Scientist: The target is the conjugal transfer protein TrbM from Morganellaceae, possibly just one domain of it: MNRLLFTLFTMLTGLSFYASAEDELTGDTKLACEAILCLSTNTRPTECAPSIRKFFSIHASKPWKTIQERKKFLSLCPSSKDKGMPEYKDLLANNAEKCSPDELNRYLFERKTRRVNNKQVFYYRISNKLPSYCDVFYNHEYNDSKPRYVGSDEWIESYLWENNKGQYGHWK

The starting design is a 75-residue minibinder: QDEGDEEDEDQVLKLLRLVQALKQSGDTNDNIEKLLNYLLEELREFLERRKKKKKKKGRRRRDDDYDDYYDRRFN

Folding the sequences together gives this model.
Amino acid sequence: MNRLLFTLFTMLTGLSFYASAEDELTGDTKLACEAILCLSTNTRPTECAPSIRKFFSIHASKPWKTIQERKKFLSLCPSSKDKGMPEYKDLLANNAEKCSPDELNRYLFERKTRRVNNKQVFYYRISNKLPSYCDVFYNHEYNDSKPRYVGSDEWIESYLWENNKGQYGHWK
Amino acid sequence: QDEGDEEDEDQVLKLLRLVQALKQSGDTNDNIEKLLNYLLEELREFLERRKKKKKKKGRRRRDDDYDDYYDRRFN
């Protein structure tokens, strides 16, 4: 007997409510479980690529709708409420993108100017201080993906920054 | 045909291999260990429900294969 994709239609009955979907680890359900795991660690073997791509490919017209759709995706992974997983899935949906190293480096980028000998000189840096919502996310008991700040948070002239980007303080 | 069962087993095995690779990487701390253990428990329970349904359907198969395989790999 082949598995019927129509088993989703009977999930509200005793036989096939979501149970048929729960009885099979479908492609999206597997990807959701993998995404929870892969988003929670900095060690991302090649097996993580499909789930990471799926999670970050979810976009809606508004940021809050994107968060809702990502949470719906993660909720395809079965979980019990007793272990705090619904709250953790919410943290992942809200924070996995905006607390990522790339987004931190964009969001925490700072500029200032100073006059030196009647000329304006521009200085850049990336702050080494995490937003508080990223601290909450990375300190969660299921999370092992906290980025590290590498280098110094000293202000650097724009010329040096532009010629030596990998050598200034940044998140990774 | 066994096509649906083989696809489900293949996806579970891929997920279990990812979980085991992360546990064996040596980079895990207590936090990720808790998450890995949680996911393993959920997957084990999923497979137990699937095994019980296979036993209800009949005896033309080795209906213990899923249970023996996953128990030995994770216990």

What is the site like?

Colleague: It spans a helical stretch of the target including C33, I36 and L37, and loops around T43, P78 and Y142. All structures and outcomes here are computed at the predicted interface, not measured.

Scientist: The first step is D8R/V19L in binder helix 1 with N31K/L35V in helix 2. What do the old residues touch?

Colleague: Nothing reliably, since the start has no well-defined placement on the target. Computed binding goes down. The variant is unsettled too, so contacts offer no explanation, and the start remains the baseline.

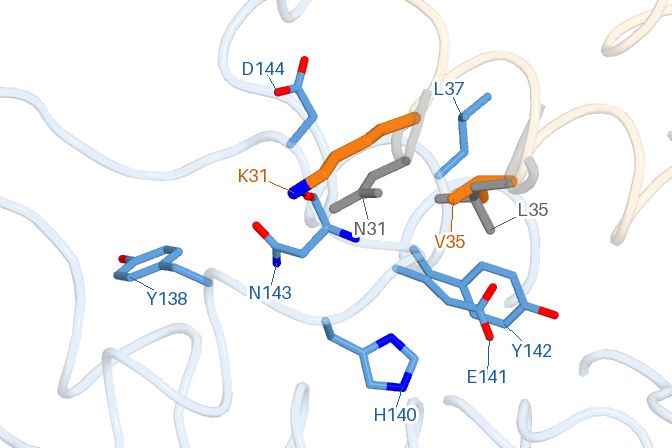
N31K/L35V near target L37 and H140 to D144, with old side chains gray, new ones orange and target residues blue. Each close-up shows one of several predicted models, with close polar atoms joined by dashes; some don't hold up in repeat predictions, and the text doesn't count them.

Scientist: What about D27E, in the loop between the binder's helices?

Colleague: D27 has no dependable partner yet. Computed binding holds level. The longer acid leaves the placement uncertain, and the baseline stays.

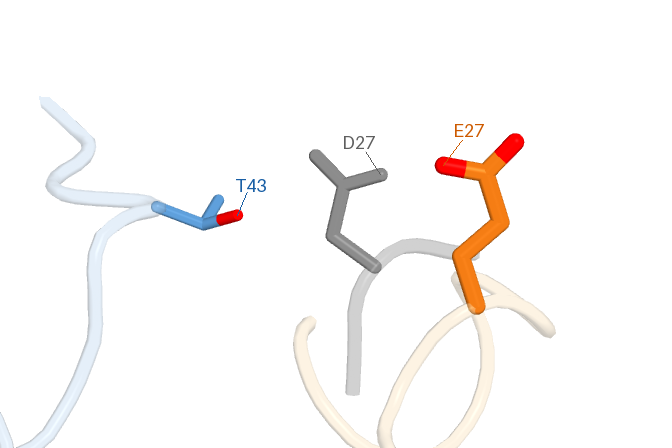
D27E beside target T43.

Scientist: And Q11N/L39I, one edit in each helix?

Colleague: Neither old residue has defined contacts. Computed binding goes up, making this the baseline. The binder now settles: N11 lies against target L25 and K30 and hydrogen-bonds to the L25 backbone, while I39 meets target L37. Either edit could be responsible.

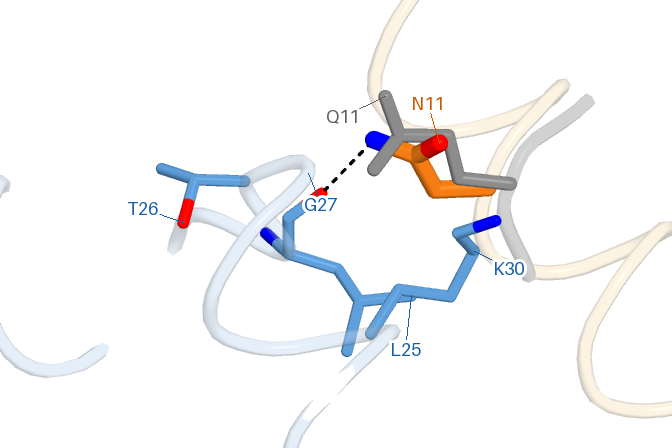
Q11N with target L25, T26, G27 and K30.

Scientist: What does E42A do in helix 2?

Colleague: E42 rests on target P78 and hydrogen-bonds to the backbone of target S80. Up goes computed binding, and the edit is kept. A42 touches target S79, and the binder shifts, bringing its L18 to target C48 and its L35 to target M85 and Y88. The smaller side chain may permit a seating whose hydrophobic contacts outweigh the losses, including binder R49's salt bridge to target D23.

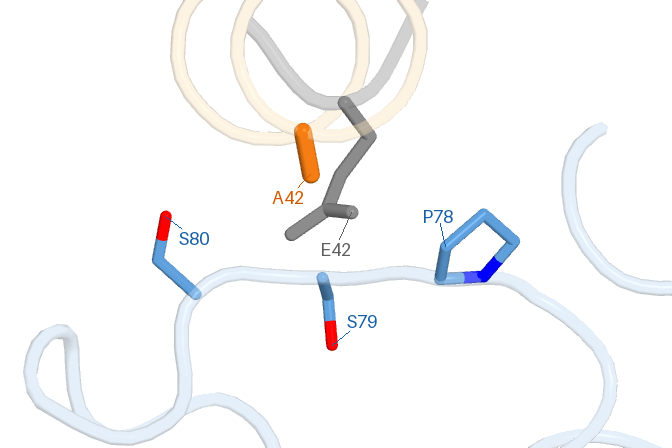
E42A with target P78, S79 and S80.

Scientist: How about D27L?

Colleague: D27 now sits against target T43 and hydrogen-bonds to it. Computed binding falls, so the edit is dropped. Leucine only grazes target D144, and losing the hydrogen bond is the likely cost.

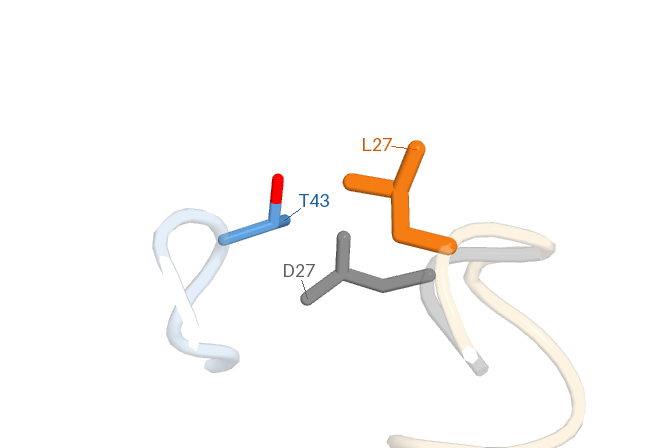
D27L beside target T43, with the old binder laid onto the new pose.

Scientist: And D27E/F46L?

Colleague: D27 has that same T43 bond, and F46, in helix 2, leans on target P78. The pair lowers computed binding and is discarded. The binder shifts, E27 finds no lasting partner, and L46 moves to target E22 and D23. Losing either the loop's bond or the ring against proline could explain it.

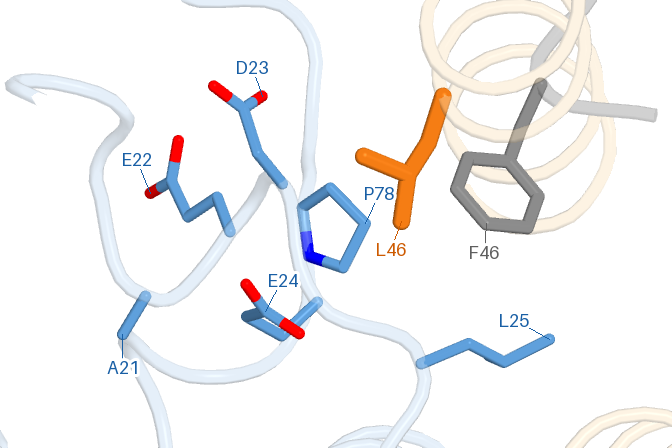
F46L with target A21 to L25 and P78.

Scientist: What happens with L36Y in helix 2?

Colleague: L36 contacts target L37. Computed binding rises, giving a new baseline. Tyrosine keeps that contact and binder I39 gains target C77, though binder N11 loses target L25 and binder N29 loses target D144. Helix 2 may sit better, but the contacts don't clearly explain the gain.

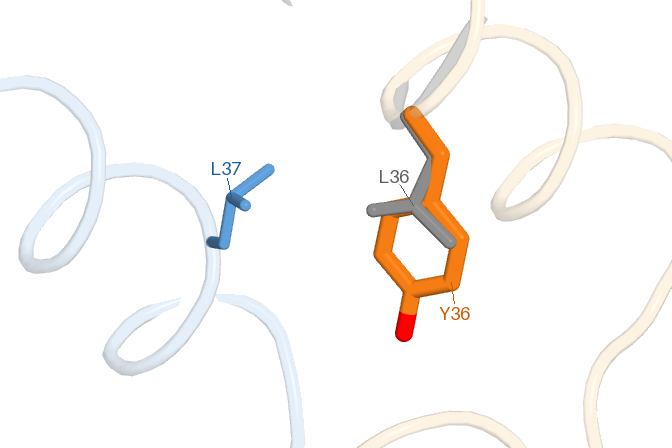
L36Y beside target L37.

Scientist: And I39F?

Colleague: I39 nestles among target C33, I36, L37 and C77. Computed binding goes down, so isoleucine stays. Phenylalanine reaches the same residues, but the binder shifts, and its L18, L35 and F46 lose target C48, M85 and P78, respectively. The ring is probably too bulky for this hydrophobic patch.

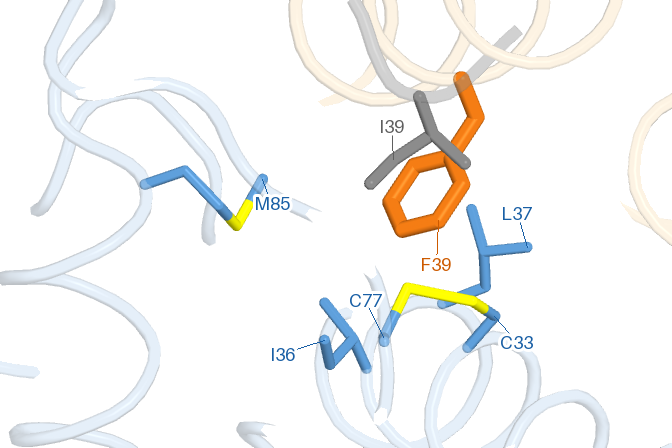
I39F with target C33, I36, L37, C77 and M85.

Scientist: What of S25A, at the end of helix 1?

Colleague: S25 just brushes target T43 and P45. Computed binding is essentially unchanged, as is the baseline. Alanine sits more closely against T43, apparently too little to matter alone.

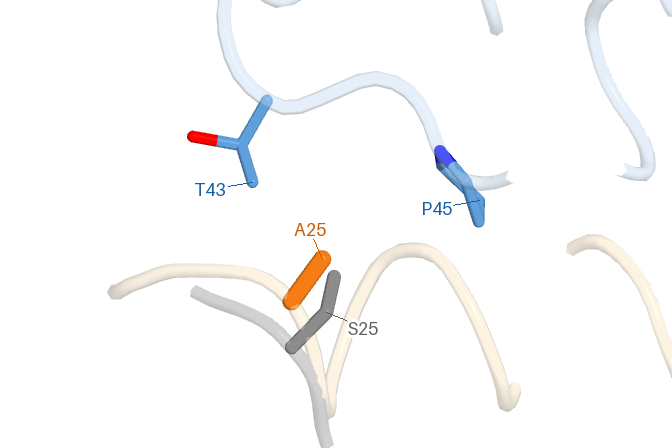
S25A with target T43 and P45, with the old binder laid onto the new pose.

Scientist: How does L18W/Y38W fare?

Colleague: L18, in helix 1, lies among target E34, C38, E47 and C48. Y38, in helix 2, meets target K83 and Y142. Computed binding drops steeply, and neither edit is kept. The binder no longer has a reliable placement. Crowding around position 18 is plausible, but either tryptophan could be the cause.

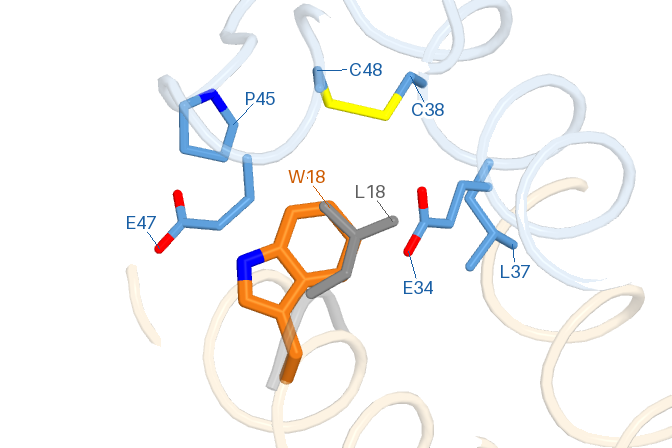
L18W with target E34, L37, C38, P45, E47 and C48, with the variant laid onto the earlier design's pose.

Scientist: And N11Q/L22V/S25A/N29S?

Colleague: N11 touches target K30, and L22 touches target L37 and P45. S25 skims target T43 and P45, and the loop's N29 hardly reaches target D144. Together they raise computed binding and become the baseline. Q11 keeps K30. V22 meets T41 and P45, with a backbone hydrogen bond to T43. A25 rests on T43 and P45, and S29 hydrogen-bonds to D144. Binder D27 also gains a bond to target T41. Smaller side chains may let this end of the binder draw closer, though no single edit can take the credit.

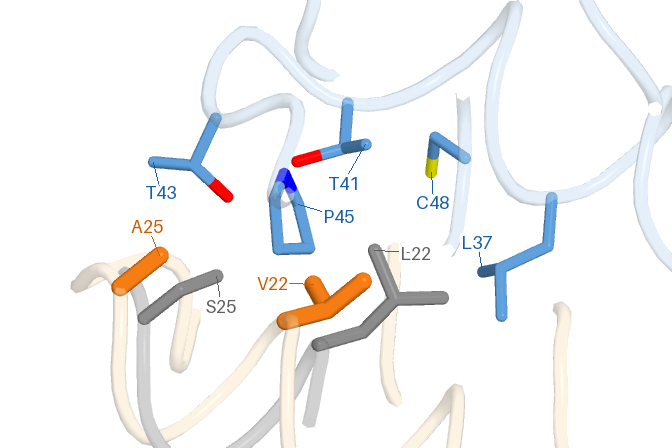
L22V/S25A with target L37, T41, T43, P45 and C48.

Scientist: What about G26T/N31T?

Colleague: G26, in the loop, lightly touches target T43. N31 lies along target E141, Y142 and N143, hydrogen-bonding to the N143 backbone. Computed binding goes down sharply, so the baseline stands. No dependable placement survives. The turn may need glycine's flexibility, or threonine may fail to make asparagine's bond.

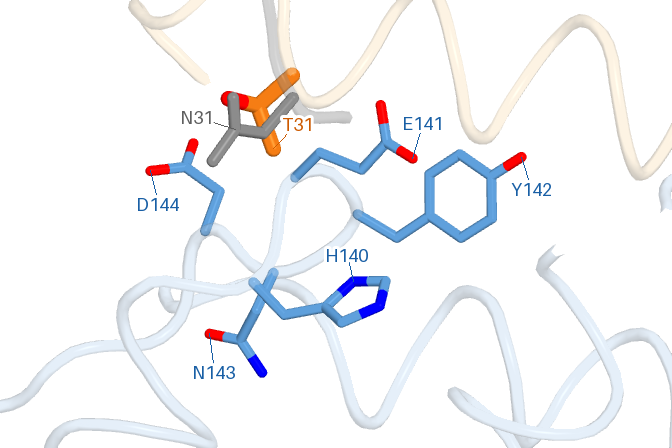
N31T with target H140 to D144.

Scientist: And L43S in helix 2?

Colleague: L43 rests against target P78. There is a large fall in computed binding, and leucine stays. Serine scarcely reaches the proline, the binder shifts, and its A21 loses target E47. A small polar group probably cannot replace leucine's hydrophobic support.

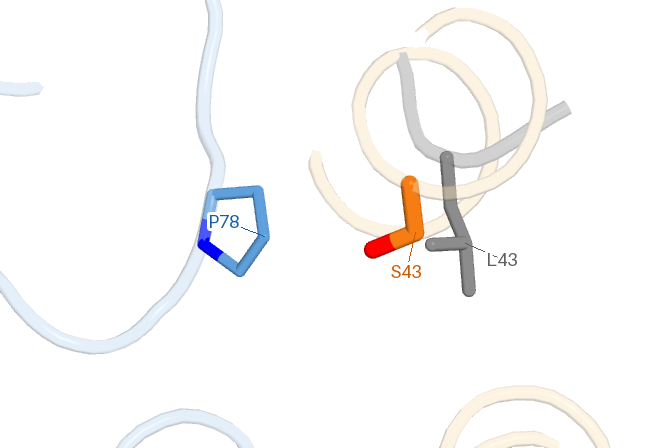
L43S beside target P78, with the old binder laid onto the new pose.

Scientist: What does E7Q/L18F/D27N/Y38F do?

Colleague: E7, in helix 1, grazes target T26, and L18 sits among target E34, L37, C38, E47 and C48. D27 bonds to target T41 and touches T43 and the like-charged D144. Y38 now meets target D82. Computed binding ends up far lower, and the set is dropped. Q7 has no stable contact, F18 keeps the same neighbors, N27 retains only the T41 bond, and F38 turns to target K83 and Y142. Binder Q11, V22 and I32 each lose a partner. A ring at 18 may push the helix away, but the edits cannot be separated.

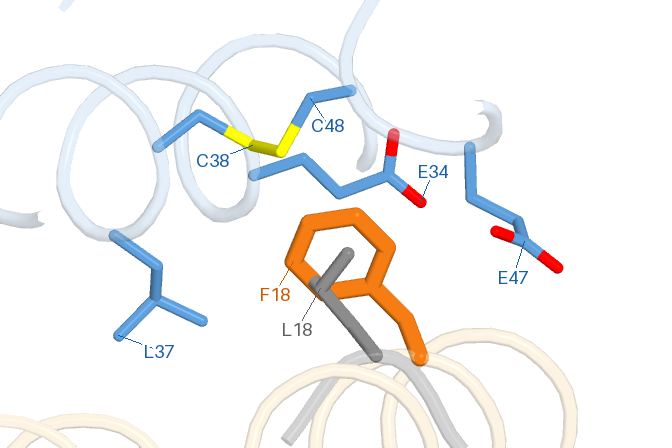
L18F with target E34, L37, C38, E47 and C48.

Scientist: And Y38E alone?

Colleague: Y38 again starts against target D82. Computed binding stays about where it is, so the baseline keeps tyrosine. Glutamate contacts target K83 and M85, suggesting this position does not need a ring.

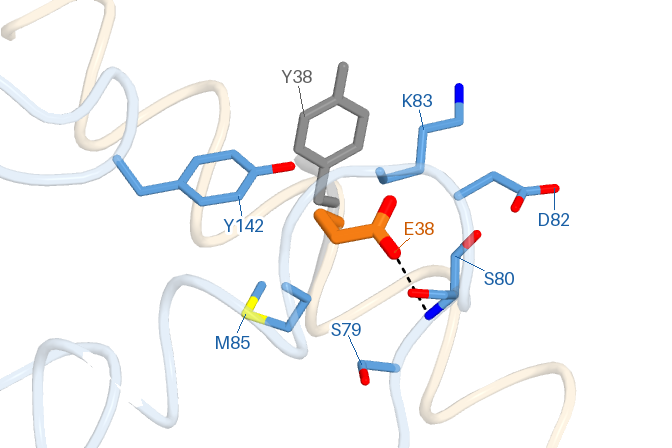
Y38E with target S79, S80, D82, K83, M85 and Y142.

Scientist: Which design is best overall?

Colleague: The one carrying L22V/S25A/N29S/L36Y/L39I/E42A, with position 11 back to glutamine. Its computed binding is far above the start's, and its predicted interface is confident: QDEGDEEDEDQVLKLLRLVQAVKQAGDTSDNIEKLYNYILEALREFLERRKKKKKKKGRRRRDDDYDDYYDRRFN

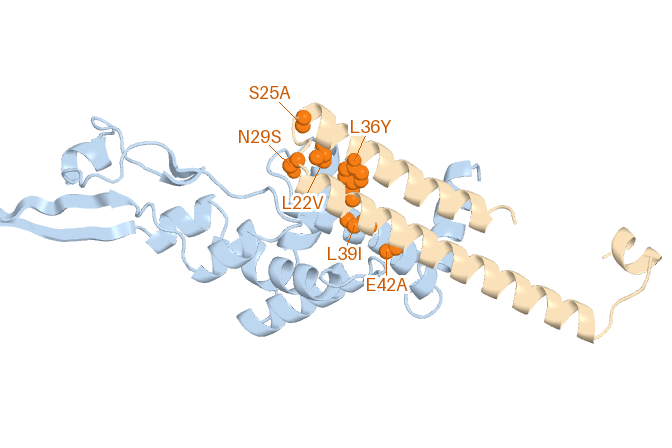
The whole final complex, with the target pale blue, the binder pale orange and side chains that differ from the start as orange spheres.

Scientist: So what does this target want from a binder?

Colleague: The predictions favor moderately sized hydrophobic side chains on the target's helical patch: binder L18, I32 and L35 around target L37, and I39 against target C33 and I36. Binder L43 and F46 cover target P78. Small residues suit binder positions 22 and 25, by target P45, and position 42, while tyrosine is favored over leucine at 36.

Polar binder residues hold the target's loops: D27 bonds to T41, S29 to D144 and N31 to the N143 backbone, while K34 forms a salt bridge with E141. Position 38 tolerates glutamate.

The predictions argue against phenylalanine at 39, serine at 43 and leucine at 27. Rings at 18 and threonines at 26 and 31 also look risky, though those appear only alongside other edits.